# Substitutions in a nanobody against L-rhamnose mutarotase

The target is L-rhamnose mutarotase from Actinomycetes.

Target sequence: MPDPRDDRSETLAWRTRLLPGMEQEYTRVHRRIPEPVADALRAAGVVRWRIWRDGITLFHAIETTDGMAEMGRRMALRGAVDPEWDELIATMVDAAEGSYGSLPLVWGMDARRQFDGGSTAGSD

Starting nanobody, numbered sequentially rather than by an antibody scheme: QLQLVESGGGLVQAGGSLRLSCTASGSVKNEGWFRQGPGKEREFVAVIPVESGSTYYVDSVKGRFTISRDNAKNTLYLQMNSLKSEDTAVYYCAARSRRDPTRAYWGKGTRVTVSS

Predicted structure:
């Protein structure tokens, strides 16, 4: 009988959007983010975070120990780690309603089985 | 709705200088300049986040271009020195409204042509 907490890491697919023209600069500054920011993300529970870019659309795969809600809560309690970095990123991303959101999982597999989006659920 | 109006574009010889202006109709933050050259996609040039006042430039313009702001006139500037033919583009001003900072607004652009 699987315990829901037996799968301690959670993976979320997330979509965000850049302002047109920020594609190359966003990529450049993400070659290495400020180490204190990376450290704060790890402390908040980030196990792995990868970003792909297609034009101005960014696709994130984020694996966390306790879920995105808890990671977000921990980051908020900690407060701003690098305000200058935060402000720079804010100049690059499109935060308009509809420009970001989680992506529902449709299908997956691992070495043992296949599963649909309902059994390993992308959250809304 | 926030309106942004660019001016100051024109024809200039390589090595010359030009100053672009962008006047906003309302309170703004995170103002920047972008450009789109012939046959190219729009690219970032410079940004000045209003809160910190730090300036950021694309590498190809560092040391030649200076972004600045006159708060009393609600006007963003781009001083372009040592111009090169590669700087030929339509230059766009972009900003966010302080009232609705999630939405970016764009000007219609001002053309800069750098001749040999």
């Amino acid at each position: 009988m699987p315990d829901p907490r037996d799968d301690r890491s959670e993976t979320l697919a997330w979509r965000t959007r850049l302002l047109p023209g920020m594609e190359q600069e966003y990529t450049r500054v993400h070659r290495r983010i400020p180490e204190p920011v990376a450290d704060a993300l790890r402390a908040a529970g980030v196990v792995r975070w990868r970003i792909w870019r297609d034009g101005i659309t960014l696709f994130h795969a984020i694996e966390t120990t306790d879920g995105m809600a808890e990671m977000g809560r921990r980051m908020a309690l900690r407060g701003a780690v690098d305000p200058e970095w935060d402000e720079l990123i804010a100049t690059m991303v499109d935060a308009a309603e509809g420009s970001y959101g989680s992506l529902p999982l449709v299908w997956g597999m691992d070495a043992r089985r296949q599963f649909d989006g309902g059994s390993t659920a992308g959250s809304d | 709705q926030l309106q942004l109006v660019e001016s100051g574009g024109g024809l200039v010889q390589a090595g010359g200088s030009l100053r672009l202006s962008c006047t906003a109709s309302g309170s703004v933050k995170n103002e920047g300049w972008f450009r789109q050259g012939p046959g190219k996609e729009r690219e970032f040039v410079a940004v000045i986040p209003v809160e910190s006042g730090s300036t950021y430039y694309v590498d190809s313009v560092k040391g030649r271009f200076t972004i600045s702001r006159d708060n009393a006139k609600n006007t963003l500037y781009l001083q372009m020195n040592s111009l090169k033919s590669e700087d030929t583009a339509v230059y766009y001003c972009a900003a966010r409204s302080r009232r609705d900072p999630t939405r970016a607004y764009w000007g219609k652009g001002t053309r800069v042509t750098v001749s040999s």

All structures, and the effects of every sequence change, are computed predictions rather than measurements.

## Y56V + T102Q

In the starting binder, Tyr56 hydrogen-bonds to target Glu84 and rests against Leu88, while binder Thr102 touches target Ala95 and pairs its backbone with that of Ala96. As a variant of this first incumbent, Y56V + T102Q is predicted to be a far weaker binder. It has no reliable bound pose to inspect. Valine lacks tyrosine's reach and hydroxyl, but either substitution could be responsible.

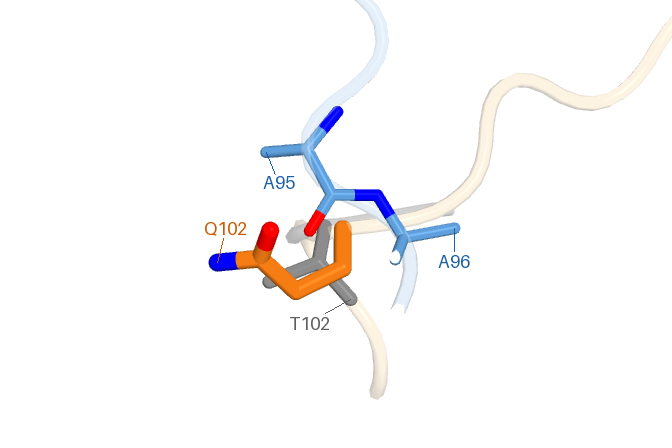
T102Q near target Ala95 and Ala96, laid onto the incumbent's pose, with the old side chain gray, the new one orange and target residues blue. The close-ups each come from a single predicted structure, whose polar contacts are dashed; the text counts only contacts that most of the models share.

## S54H + R96Q

Binder Ser54 hydrogen-bonds to target Glu84, and binder Arg96 to the target backbone at Ala90 and Val93. The modelled S54H + R96Q complex holds together far less tightly than the incumbent's. Its geometry is uncertain. Arginine is well suited to the exposed carbonyls at the end of a helix, and the shorter, neutral glutamine may be unable to bridge them, though histidine could also contribute.

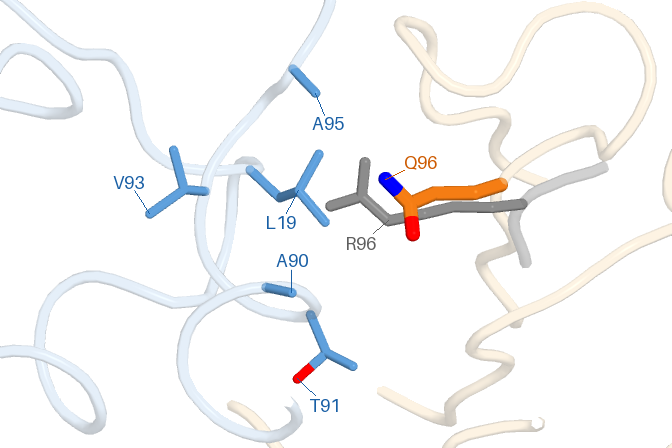
R96Q with target Ala90, Thr91 and Val93.

## V47L + Y56F

This conservative pair lengthens binder Val47, which lies against target Thr91, and removes from binder Tyr56 the hydroxyl that reaches target Glu84. The variant shows greatly reduced predicted binding. No dependable placement emerges. The hydroxyl may matter in its own right, or leucine may crowd the target threonine.

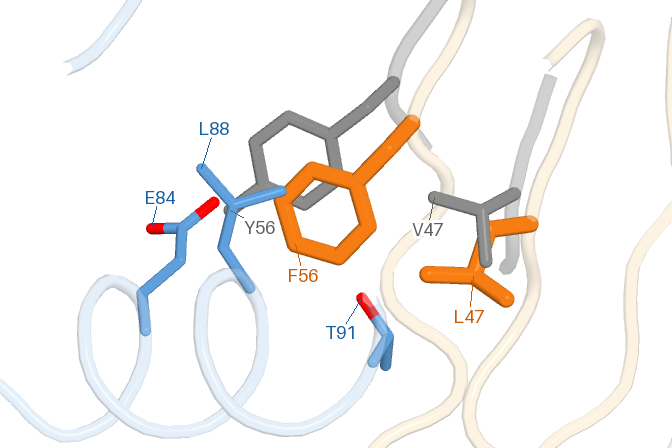
V47L and Y56F with target Glu84, Leu88 and Thr91.

## P49G + R96S

Binder Pro49 sits against target Glu87 and Thr91, and binder Arg96 holds the backbone where that same target helix ends. With P49G + R96S in place, the target is expected to be engaged far worse than by the incumbent. The new contacts cannot be assigned. Glycine gives up both rigidity and packing surface, and serine is probably too short to take over arginine's hydrogen bonds.

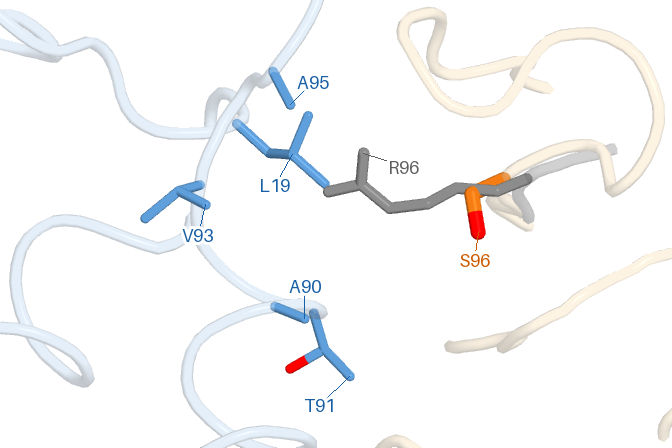
R96S laid onto the incumbent's pose, near target Ala90, Thr91 and Val93.

## P49M + E51S

Here binder Pro49, next to target Glu87 and Thr91, becomes methionine. Binder Glu51, which touches target Glu87 and makes a backbone hydrogen bond to it, becomes serine. In predicted binding, the pair is an improvement on the incumbent, and it is carried forward.

Met49 lies against target Glu87, while Ser51 makes no lasting contact. Elsewhere in the binder, Tyr56 gains hydrogen bonds to target Glu25 and Arg28, and Ser52 loses its backbone bond to target Glu87. Removing a carboxylate beside another carboxylate could relieve repulsion, and replacing proline may let the binder settle differently. The two effects cannot be separated.

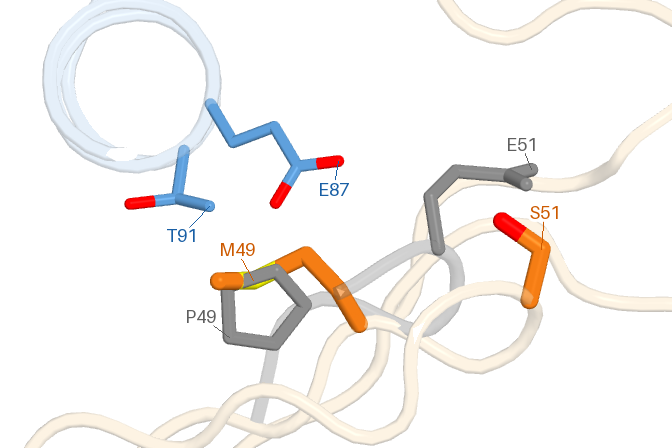
P49M and E51S with target Glu87 and Thr91.

## N30H + E31Q

In the new incumbent, Asn30 only grazes target Thr91, and binder Glu31 has no steady partner on the target. The N30H + E31Q variant is predicted to be a stronger binder and becomes the incumbent, keeping P49M + E51S.

His30 now rests on target Ala90 and Thr91, while Gln31 remains out of contact. The imidazole plausibly covers the end of the helix better than asparagine does. Shedding a negative charge near an acidic surface might help as well.

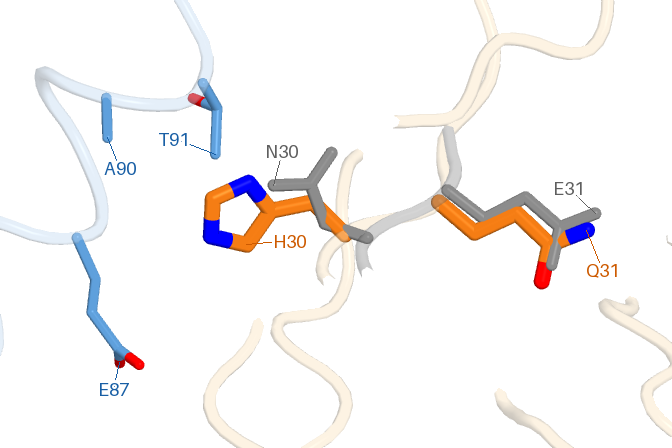
N30H and E31Q with target Glu87, Ala90 and Thr91.

## M49F + A104V

Binder Met49 by now touches target Glu87, Leu88 and Thr91, and binder Ala104 meets target Leu19. Both are exchanged for larger hydrophobic residues. The resulting complex is computed to be far less tight than the incumbent's, and it has no trustworthy pose. A rigid ring may not follow the helix surface as methionine can, although this pair alone cannot distinguish that from an effect of valine.

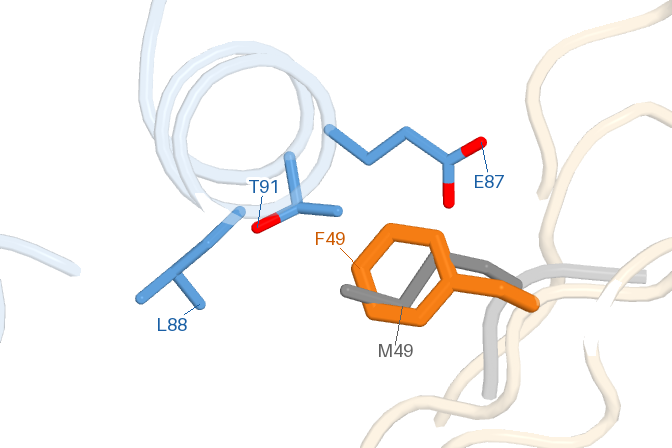
M49F with target Glu87, Leu88 and Thr91.

## H30R + Y56L

Binder His30 covers target Ala90 and Thr91. Binder Tyr56 hydrogen-bonds to target Glu25 and Arg28 and nestles among Glu25, Val29 and Leu88. The H30R + Y56L variant shows sharply reduced binding in the prediction, with no well-defined docking. Leucine is hydrophobic but cannot supply tyrosine's side-chain hydrogen bonds, and a long, charged arginine may fit poorly where the imidazole sits.

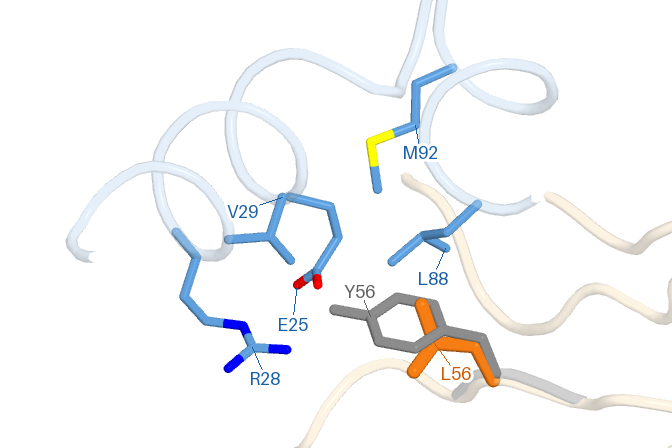
Y56L laid onto the incumbent's pose, among target Glu25, Arg28, Val29 and Leu88.

## H30T + V47W

Binder His30 and Val47 both touch target Thr91, with the histidine also reaching Ala90. With threonine and tryptophan in their places, the target is predicted to be engaged far worse than by the incumbent.

Thr30 makes no stable contact. Trp47 still touches target Thr91, but binder Met49 no longer does, which suggests that the indole displaces its neighbour while the smaller threonine falls short. Binder Lys62 also moves away from the like-charged target Arg28, but any relief is evidently insufficient.

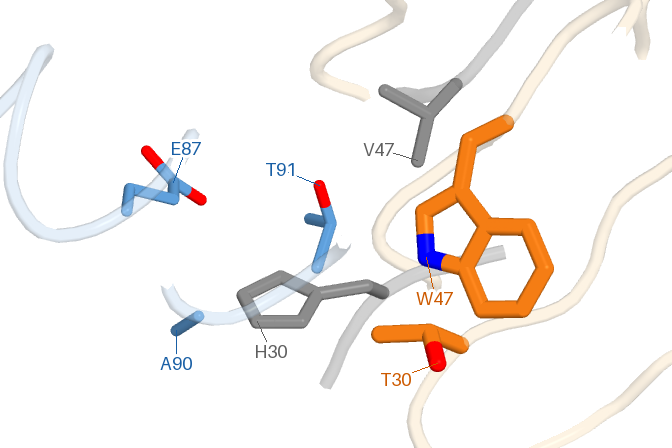
H30T and V47W with target Glu87, Ala90 and Thr91.

## S52D + A104I

Binder Ser52 hydrogen-bonds to target Glu87, and binder Ala104 leans on target Leu19. In computed binding, S52D + A104I is a large regression from the incumbent. The pose is too uncertain to read. Aspartate would replace a hydrogen-bond donor with a negative charge facing a glutamate, a likely penalty, and isoleucine may also be too bulky for its site.

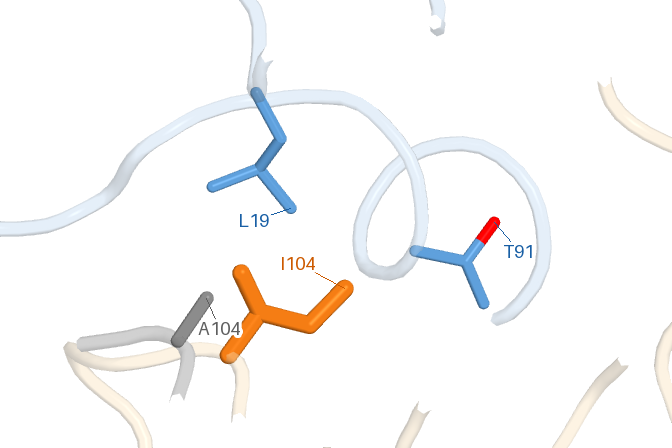
A104I with target Leu19 and Thr91.

## H30I + T102F

Hydrophobic residues replace binder His30, on target Ala90 and Thr91, and binder Thr102, which touches target Ala95 and shares a backbone hydrogen bond with Ala96. This variant is expected to be a much weaker binder than the incumbent. It finds no convincing position on the target. Branched isoleucine may not reproduce histidine's flat contact, and the two target alanines may offer little to enclose a phenyl ring.

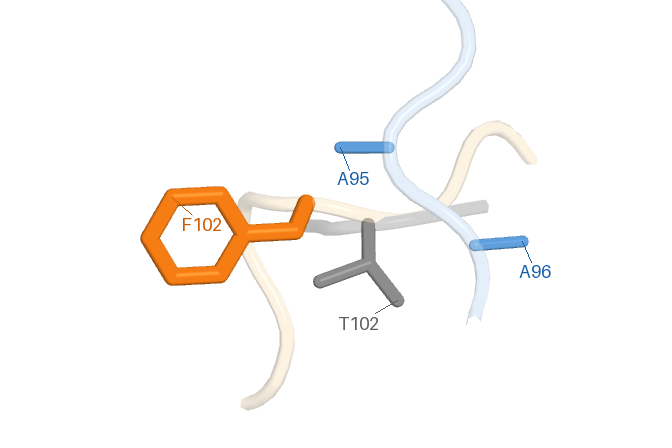
T102F with target Ala95 and Ala96.

## Y56K + A104R

Positive charges replace binder Tyr56, which bonds to target Glu25 and Arg28, and binder Ala104, beside target Leu19. The modelled complex is far less tightly bound than the incumbent's, and its contacts are unresolved. Although the site is rich in glutamates, the local chemistry looks unsuitable: lysine would approach target Arg28 as well as Glu25, and arginine would face a leucine.

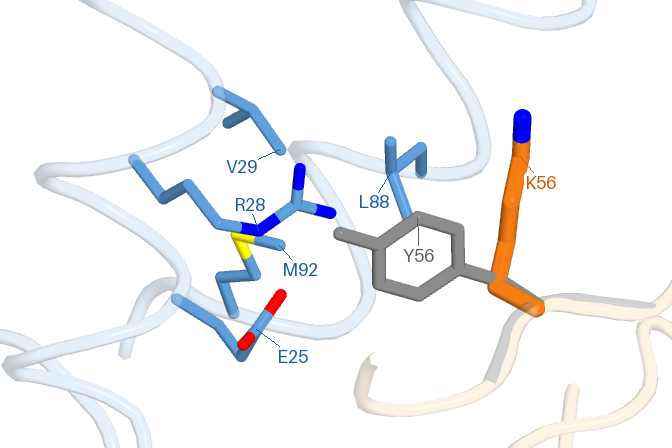
Y56K laid onto the incumbent's pose, among target Glu25, Arg28, Val29 and Leu88.

## Q31E + R99E

Neither Gln31 nor Arg99 of the binder touches the target consistently, and both become glutamate. The variant shows essentially unchanged predicted binding, so the incumbent stays.

Neither glutamate finds a partner, and a new hydrogen bond from binder His30 to target Glu87 brings no net gain. These positions seem tolerant of charge. Since Q31E restores the starting residue, the result also hints that histidine mattered more in N30H + E31Q.

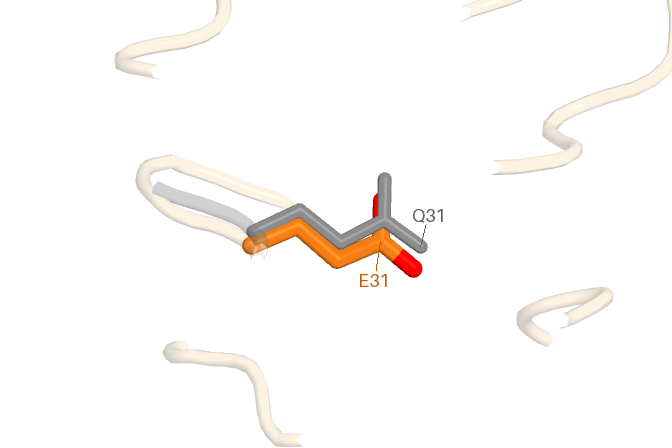
Q31E, with no target residue near enough to be drawn.

## M49S + R103K

Binder Met49 spans target Glu87, Leu88 and Thr91, whereas binder Arg103 has no persistent contact. With M49S + R103K in place, modelled engagement of the target is far worse than the incumbent's.

Ser49 hydrogen-bonds to target Glu87, as does binder His30, and Lys103 stays clear. The likeliest reading is that these polar contacts, which compete with water, cannot repay the loss of methionine's packing. An indirect effect of lysine is not excluded.

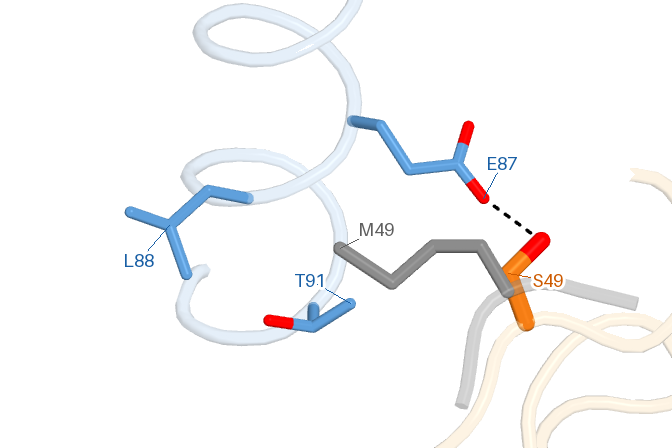
M49S with target Glu87, Leu88 and Thr91.

## M49N + R96M

Asparagine replaces binder Met49 along the target helix, and methionine replaces binder Arg96, the donor to the backbone of target Ala90 and Val93. The pair marks a steep regression from the incumbent in predicted binding. No credible pose remains. Both substitutions could hurt, since asparagine offers little nonpolar surface and the methionine side chain, though long, cannot donate hydrogen bonds.

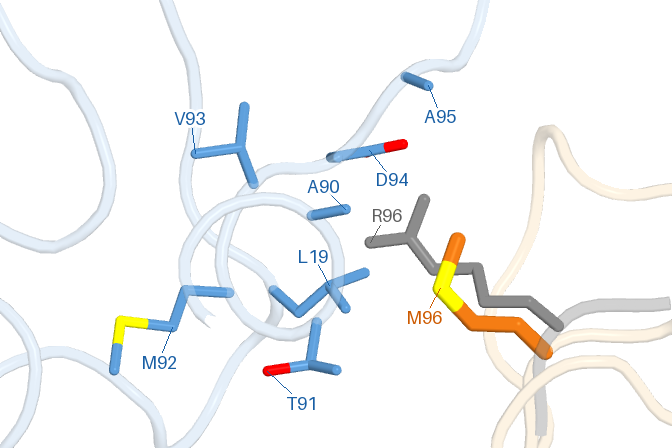
R96M with target residues including Ala90, Thr91 and Val93.

## Q31E + M49F

Phenylalanine again replaces binder Met49 against target Glu87, Leu88 and Thr91, now together with glutamate at the non-contacting binder Gln31. The variant is computed to be a far weaker binder than the incumbent and cannot be placed with confidence. Because Q31E is tolerated alongside R99E, phenylalanine is the probable cause. Position 49 appears to need a particular shape as well as hydrophobicity.

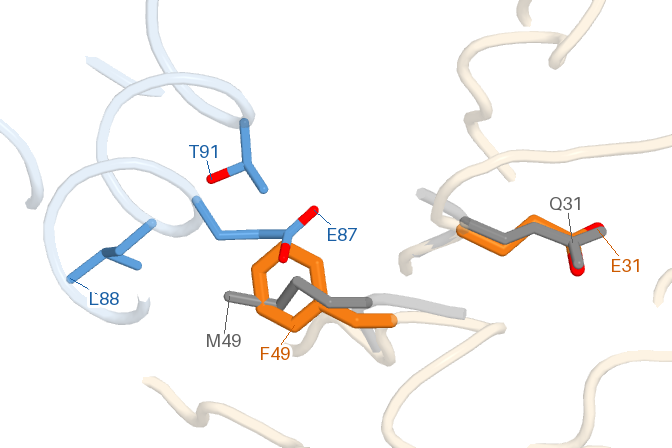
M49F and Q31E with target Glu87, Leu88 and Thr91.

## R99E + A104V

Binder Arg99, which has no regular target contact, becomes glutamate, and binder Ala104, against target Leu19, becomes valine. This complex is predicted to bind more tightly than the incumbent's, and both substitutions are kept.

Val104 rests on target Leu19, and Glu99 stays out of contact. Binder His30 loses its touch on target Ala90, and binder Lys62 is no longer near target Arg28. Valine plausibly fills the space beside the leucine better, given that R99E brings no gain with Q31E, but neither substitution is tested alone. The result also points to phenylalanine as the trouble in M49F + A104V.

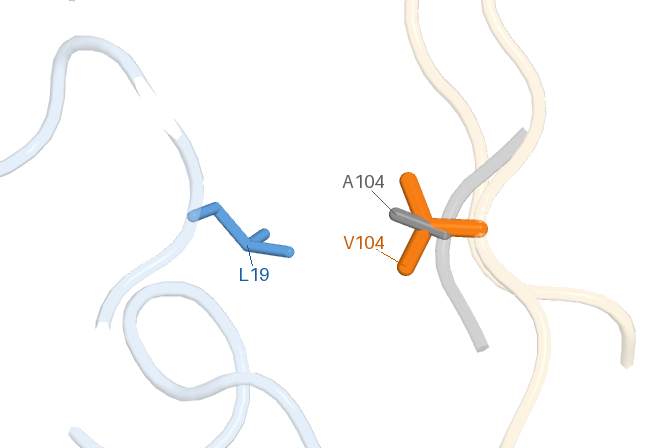
A104V with target Leu19.

## S52Y + S54A

Binder Ser52 hydrogen-bonds to target Glu87, while binder Ser54 now only brushes target Glu84 and Glu87. The S52Y + S54A variant shows much lower predicted binding than the incumbent, with no settled pose. Tyrosine would carry its hydroxyl well beyond serine's position and may crowd the helix. That seems the likelier cause, although alanine also removes a hydroxyl.

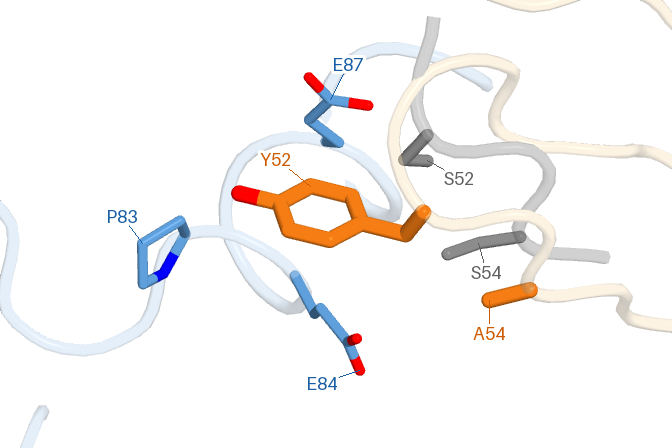
S52Y and S54A with target Pro83, Glu84 and Glu87.

## P49M + E51S + N30H + E31Q + R99E + A104V

The best design carries these six substitutions. Its predicted binding is far better than the starting nanobody's, though the modelled interface is only moderately certain.

Final sequence: QLQLVESGGGLVQAGGSLRLSCTASGSVKHQGWFRQGPGKEREFVAVIMVSSGSTYYVDSVKGRFTISRDNAKNTLYLQMNSLKSEDTAVYYCAARSREDPTRVYWGKGTRVTVSS

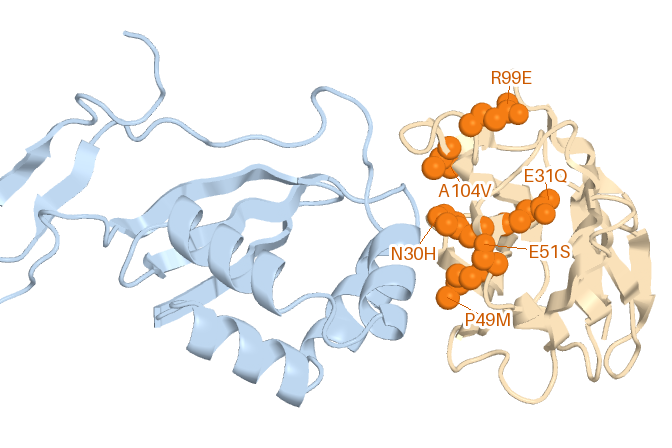
The final complex, with the target pale blue, the binder pale orange and side chains that differ from the start as orange spheres.

## What the predictions favor for this target

The predictions favor close packing around target Thr91, supplied by the binder's flat His30, compact Val47 and flexible Met49. Polar anchors flank this patch: the small binder Ser52 bonds to target Glu87, and the long binder Arg96 reaches the backbone of target Ala90 and Val93. Binder Tyr56 bridges two target helices, touching Leu88 and bonding to Glu25 and Arg28, a role that seems to call for both ring and hydroxyl.

Around target Gly21, Met22 and Glu25, the binder's Phe34, Arg42, Phe44 and Val58 provide further packing, with a backbone hydrogen bond from Phe44 to target Gly21. None of these is varied, so their preferences are unknown. Binder Thr102 meets target Ala95, and a small hydrophobic residue such as binder Val104 suits target Leu19.

Since all substitutions come in pairs, the cautions are inferences. The predictions disfavor replacing binder Tyr56, Arg96 or Thr102, putting large aromatics at binder positions 47, 49 or 52, and shortening Met49 to a polar residue. They also suggest keeping acidic side chains away from target Glu87, and reserving charge changes for binder positions such as 31 and 99 that make no steady contact.